# Nanobody design against a bacterial YncE family protein

Target, a bacterial YncE family protein: MLLAFMPVATAQAKVDWEVSSAVQLDETPIDIAQTQGGDLTFLLTDEAKVVIYSAAGKIVGTIPVDPSVTDIAVSAKGEQLYLINSKRKTLQTVDINFIVEINAGDSPFLGPAGAKVVLAVFSDFQ

Starting nanobody (residues numbered sequentially along each chain): EVQLVESGGGLVQAGGSLRLSCVASGITIDDYSMAWYRQPPGNERDWVATIHEDDTKYADSVKGRFTVSRDNAKNTLYLQMNSLEPEDTATYYCWDYWNMIWGQGTLVTVSS

In silico complex, binder last:
């Protein structure tokens, strides 16, 4: 009886790759950053803004930024956005709160229907 | 408290000119990048122009027609708008990049 030597393919670290998506943008992208889980993607553009995308590719919000910002980074949960302006030698930290809009479900006479999600920086309140 | 107050909006015929002002309080506008944004009816706010010291930048749609400037003695930001077109109709907002504060806006309506 022969013990079958099925060679155990010891996988060396190799990079296998394929294009999963490609998109033509209307604005010049400058930099990109993503949250740890990939649920939010932040795109710095040449139109003086950071656009925030969900994992599904929908725009969650935009943040106006100085057009001379050169680089961005985000915290693991996307609650802090770091803006690097190499020309002015500044680092600015933007605190981000994600606000869930509540549509009028219980009373059609209260509040506007379809209120937009607004990204805002909130100071601690007393 | 930082406040930005825009003024100078109004109704103007196409081809005309208008000058907007943004008076700042609680900050010194010379220390920071300042900007004009505009929100056309039913649309998002779009960047128009930015100024820091003598450095200016403009959106392609307004280059050659709009000029941003400031008067540090009056702590005031200006937007000179020439050769106005109906698509320039919007509420114009002053923006402070460092404090991330908007003004209340001033409406510009350009009629044909």
């Amino acid at each position: 009886m022969l013990l079958a030597f099925m060679p155990v393919a010891t996988a060396q670290a190799k990079v296998d790759w394929e294009v999963s998506s490609a998109v033509q943008l209307d604005e010049t992208p400058i930099d990109i950053a993503q949250t740890q889980g990939g649920d939010l993607t932040f795109l710095l553009t040449d139109e003086a803004k950071v656009v925030i995308y969900s994992a599904a590719g929908k725009i969650v919000g935009t943040i106006p930024v100085d057009p001379s910002v050169t680089d961005i980074a985000v915290s693991a949960k996307g609650e802090q956005l770091y803006l690097i302006n190499s020309k002015r030698k500044t680092l600015q930290t933007v605190d981000i709160n994600f606000i869930v809009e509540i549509n009028a479900g219980d009373s059609p006479f209260l509040g506007p229907a379809g209120a937009k999600v607004v990204l805002a920086v909130f100071s601690d309140f007393q | 408290e930082v406040q930005l107050v825009e003024s100078g909006g109004g109704l103007v015929q196409a081809g005309g000119s208008l000058r907007l002002s943004c008076v700042a309080s609680g900050i010194t506008i010379d220390d920071y990048s300042m900007a004009w944004y505009r929100q056309p009816p039913g649309n998002e706010r779009d960047w128009v122009a930015t100024i820091h010291e003598d450095d200016t930048k403009y959106a392609d749609s307004v280059k050659g027609r709009f000029t941003v400037s400031r008067d540090n003695a009056k702590n005031t930001l200006y937007l000179q708008m020439n050769s106005l077109e109906p698509e320039d109709t919007a509420t114009y907002y002053c923006w402070d990049y460092w404090n991330m504060i908007w003004g209340q806006g001033t409406l510009v309506t350009v009629s044909s």

The structures and effects on binding described here were computed, so they are plausible estimates and not measurements.

## Around target P67 and Q92

The first mutant was S33Q/K57T/W98R. In the binder, S33 (CDR1) hydrogen-bonded to target D66 and R88, and K57 (CDR2) rested on target P67. W98 (CDR3) lay against target T90 and Q92, with a backbone hydrogen bond to Q92. The edits were predicted to weaken binding. No reliable pose emerged; losing the broad tryptophan surface may have contributed, but the three edits could not be separated.

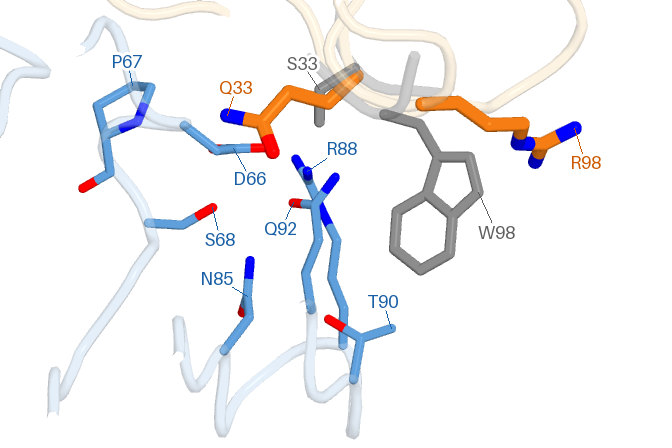
W98R and S33Q overlaid on the earlier pose, with old side chains gray, new ones orange and target residues, including D66, R88, T90 and Q92, blue. These views use one predicted model apiece and draw its polar contacts as dashes; only those that persist from model to model count as bonds in the text.

D30E/K57Q changed D30 in CDR1, which had no stable contact, and the lysine on target P67. Predicted affinity increased, and this became the best design so far. E30 also stayed clear of the target, Q57 kept the proline contact, and binder S33 lost its bond to target R88. Removing a positive charge in the region facing target K87 and R88 may have helped, though neither edit was tested alone.

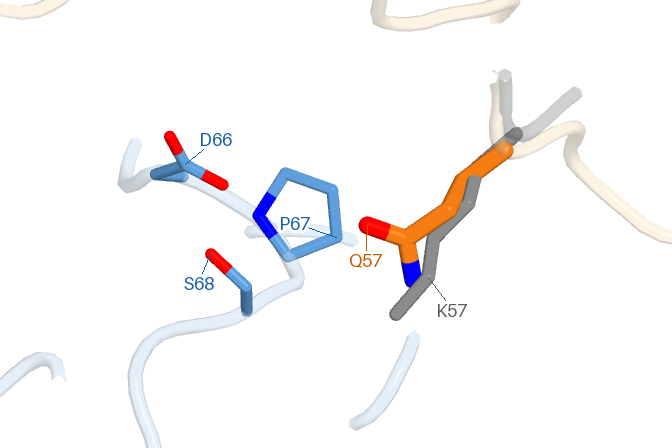
K57Q beside target D66, P67 and S68.

N99I replaced a CDR3 asparagine that made no lasting contact with the target. The edit was predicted to impair binding and was dropped. The isoleucine found no steady partner either, while binder S33 regained its bond to target R88. These contacts did not explain the result.

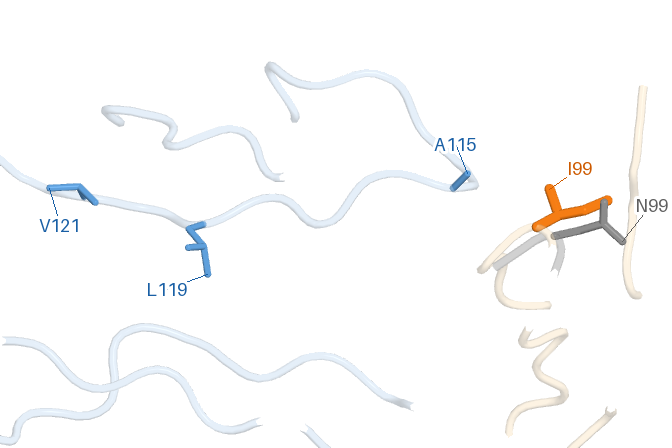
N99I with target A115, L119 and V121.

## CDR2 and target K87 and R88

H52Y/D55E/A59F altered three CDR2 residues. H52 lay against target R88 and hydrogen-bonded to it, D55 formed a salt bridge with target K87, and A59 only grazed target E47. The mutant was predicted to strengthen binding, and all three edits were carried forward. Y52 lay on R88 without the hydrogen bond, E55 kept the salt bridge, and F59 settled against E47. Aromatic rings can cover the nonpolar stretches of long charged side chains, so extra buried surface was a plausible cause, though no single edit could be credited.

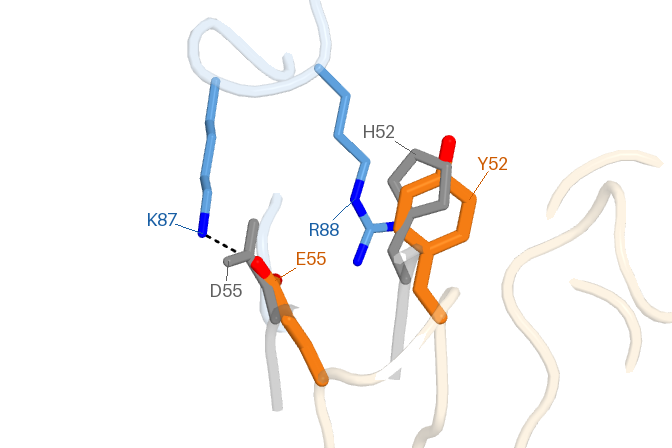
D55E and H52Y beside target K87 and R88.

E55D/Y97F shortened the acid paired with target K87 and removed the hydroxyl from CDR3 residue Y97. That tyrosine lay along target P64, V65, D66 and P67, and its backbone bonded to target Q92. Predicted affinity fell, so neither edit was kept. D55 still reached K87, and F97 retained the tyrosine's contacts except P64. The shorter acid or the less polar ring could have been responsible.

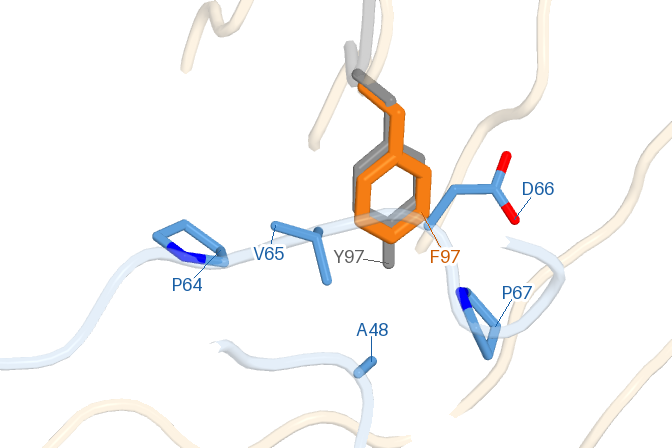
Y97F along target P64, V65, D66 and P67.

E55R reversed the charge of the binder's salt-bridge partner for target K87. It was predicted to diminish binding sharply and was discarded. The binder could no longer be placed with confidence. Both aspartate and glutamate had paired with the lysine, so arginine probably turned an attraction into a repulsion.

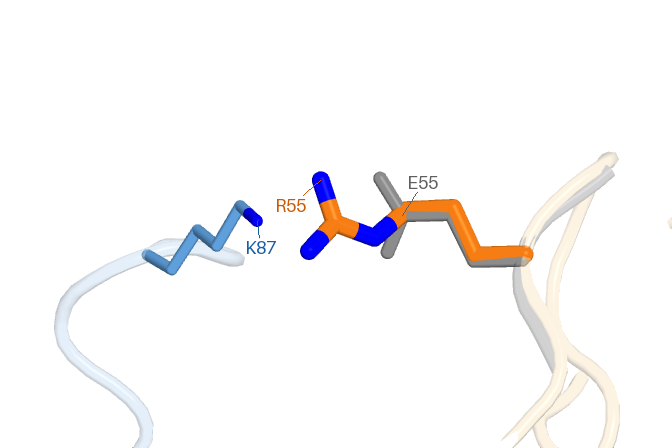
E55R beside target K87.

Y52R replaced the CDR2 ring lying on target R88. Predicted affinity decreased greatly, and the tyrosine stayed. R52 gained a salt bridge with target D66, but it also pressed against the like-charged R88, and binder W98 lost contact with target T90. Repulsion and disturbed packing probably outweighed the new ion pair.

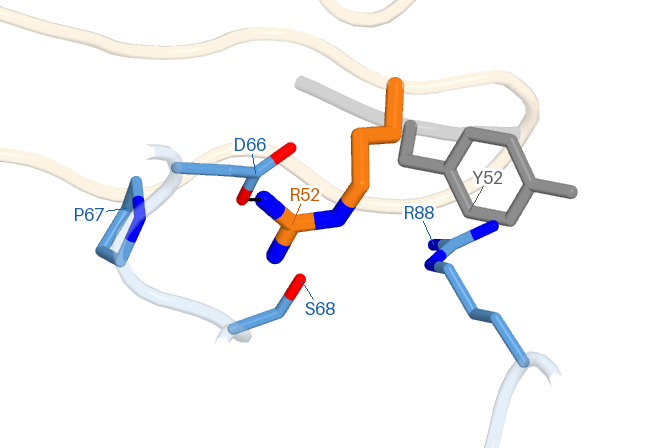
Y52R among target D66, P67, S68 and R88.

## CDR3 and the target's D66 loop

Y97N put a small amide in place of the CDR3 ring that stretched from target P64 to P67. This was predicted to improve binding, making it the best design so far. N97 gave up the contacts with P64, V65 and P67, but stayed against D66 and formed a hydrogen bond to its backbone. The binder's backbone bond to target Q92 remained. A well-placed polar bond apparently suited this loop better than broad aromatic coverage.

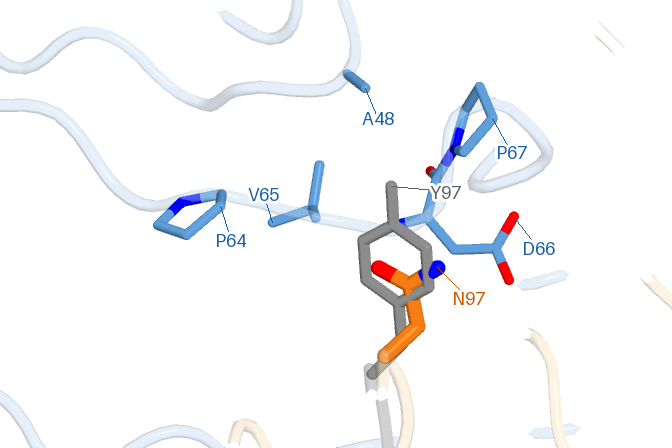
Y97N beside target P64, V65, D66 and P67.

In Q57V/W98K/M100V, the replaced residues were Q57 on target P67, W98 on target T90 and Q92, and CDR3 residue M100 on target V94. A large fall in affinity was predicted, and the edits were rejected. The mutant had no dependable pose. Lysine lacks tryptophan's flat face and valine lacks methionine's reach, so CDR3 may have covered the target's strands poorly, although the edit at 57 could also have mattered.

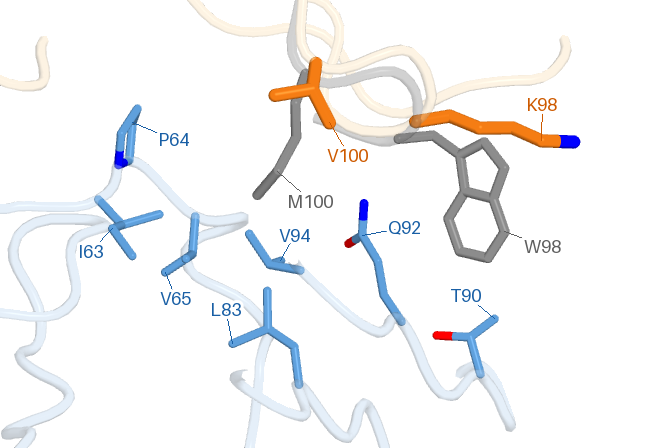
M100V and W98K overlaid on the earlier pose, near target T90, Q92 and V94.

S33D/Y52E placed acids where the binder's serine bonded to target D66 and its tyrosine lay on target R88. The pair was predicted to impair binding severely and was not retained. No convincing pose was found. Although acids might seem to suit R88, they would also sit near D66 and each other, and that crowding of negative charge was a possible cause.

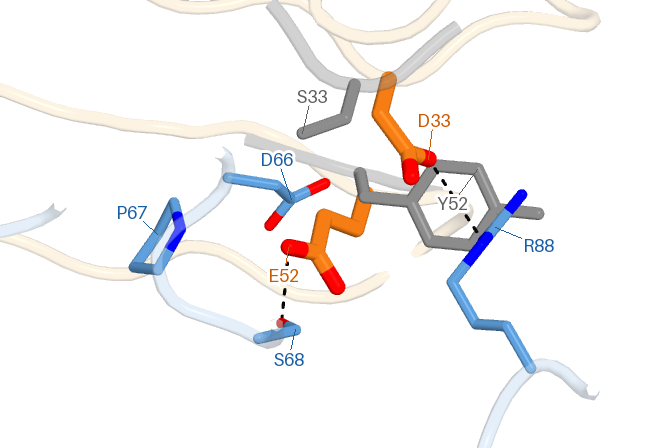
Y52E and S33D near target D66 and R88.

## Target E47, P67 and R88

E30D/F59A/N97Y restored three starting residues. E30 had no stable contact, F59 lay against target E47, and N97 hydrogen-bonded to the backbone of target D66. Predicted affinity fell steeply, so the best design so far was unchanged. D30 stayed away from the target, A59 hardly reached E47, and Y97 again spread over P64 to P67 without the bond to D66. This agreed with the earlier gain from asparagine, and losing the ring at 59 may have added to the cost.

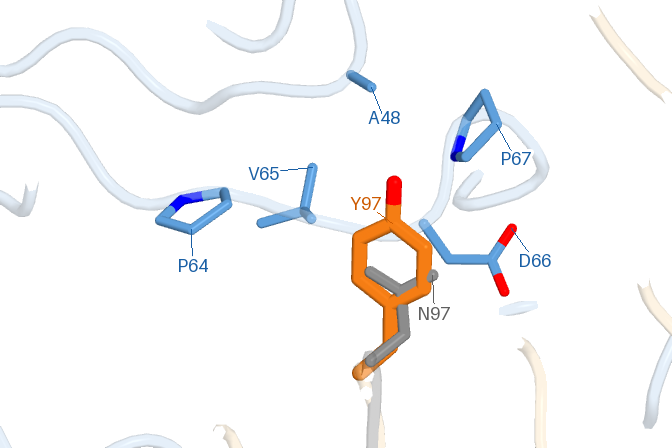
N97Y, with the old binder laid onto the new pose, beside target P64, V65, D66 and P67.

Y52R/Q57S/W98L changed the binder residues resting on target R88, on P67, and on T90 and Q92, respectively. It was predicted to weaken binding greatly and was set aside. The complex had no trustworthy pose. R52 had already been costly alone, so this mutant said little about serine or leucine at the other positions.

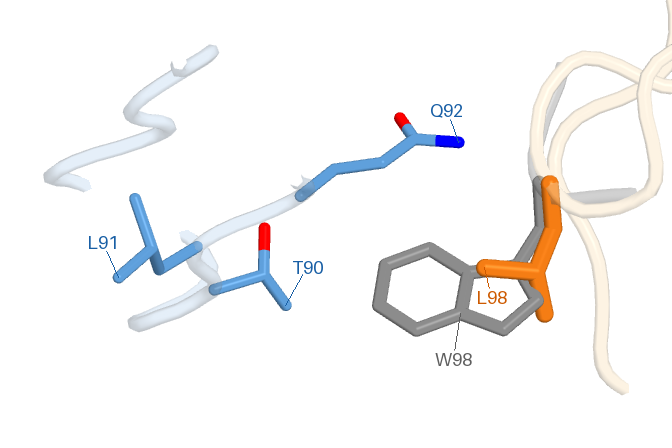
W98L overlaid on the earlier pose, beside target T90, L91 and Q92.

## CDR1 and the loops facing target D66

T28I changed a CDR1 threonine with no persistent target contact. Predicted affinity was essentially unchanged, and the edit was not adopted. Isoleucine also remained off the interface, which probably explained the lack of effect.

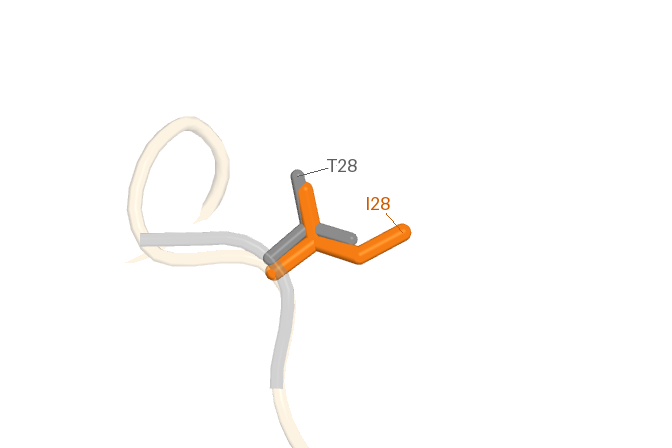
T28I, with no target residue close enough to be drawn.

Y52D/Q57L replaced the tyrosine on target R88 and the glutamine on target P67. Predicted affinity decreased, and both edits were dropped. D52 nevertheless formed salt bridges with target K87 and R88, and L57 kept the proline contact. Exposed ion pairs compete with water and may not have repaid the loss of the ring, but the leucine could equally have been at fault.

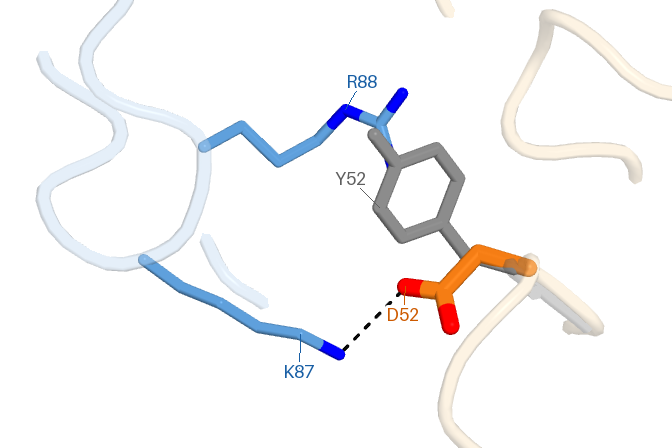
Y52D beside target K87 and R88.

F59Y/N97Y added a hydroxyl to the ring on target E47 and replaced the asparagine bonded to the backbone of target D66. The mutant was predicted to diminish binding and was not kept. Y59 still lay against E47, while Y97 touched target V65, D66 and P67 but lacked the hydrogen bond to D66. Losing that bond was the likelier cause, given the earlier single edit at 97.

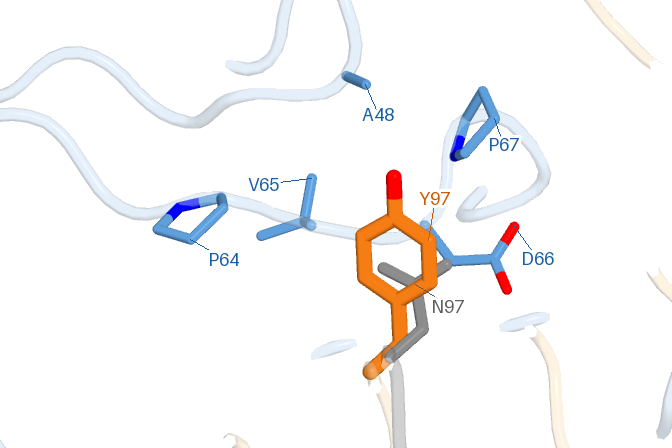
N97Y beside target V65, D66 and P67.

S33D/W98T/M100F altered the serine bonded to target D66, the tryptophan on target T90 and Q92, and the methionine on target V94. Predicted affinity fell sharply, and none of the edits was carried forward. No credible pose was obtained. An acid facing D66 and a much smaller residue at 98 were both plausible causes, and the effect of F100 could not be isolated.

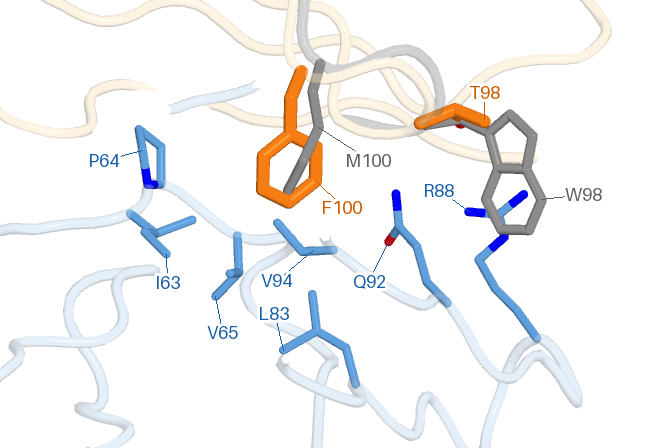
M100F and W98T near target P64, Q92 and V94.

## The interface as a whole

The best design overall carried D30E/H52Y/D55E/K57Q/A59F/Y97N. It was predicted to bind far more strongly than the starting nanobody, with moderate confidence in the modelled interface.

Its sequence: EVQLVESGGGLVQAGGSLRLSCVASGITIEDYSMAWYRQPPGNERDWVATIYEDETQYFDSVKGRFTVSRDNAKNTLYLQMNSLEPEDTATYYCWDNWNMIWGQGTLVTVSS

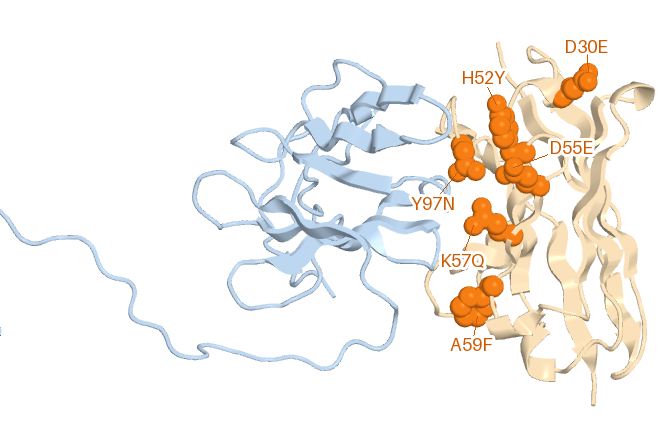
The whole final complex, with the target pale blue, the binder pale orange and side chains that differ from the start as orange spheres.

The predictions favored a mostly aromatic binder surface with a few well-placed polar groups. Binder Y37, W95 and W102 covered target P64, with Y37 also bonding to the backbone of target A48. Binder W47 lay on target E47, A48 and P67, and binder T50 on P67. None of these positions was varied.

In CDR3, the predictions favored asparagine at 97 to bond with the backbone of target D66, while the backbone at 97 and 98 bonded to target Q92. They also supported keeping W98 on target T90 and Q92, M100 on target V94, and the small, neutral S33 of CDR1 facing target D66. Every mutant that changed these three lost a reliable pose, though always with other edits present.

In CDR2, the favored combination was tyrosine at 52 on target R88, glutamine at 57 on target P67, phenylalanine at 59 on target E47, and glutamate at 55. That acid paired with target K87 in earlier models, although the bridge was not among the final design's contacts. The predictions argued most clearly against arginine at 52 or 55, tyrosine in place of N97, and isoleucine at 99. Less directly, they argued against acids at 33 or 52.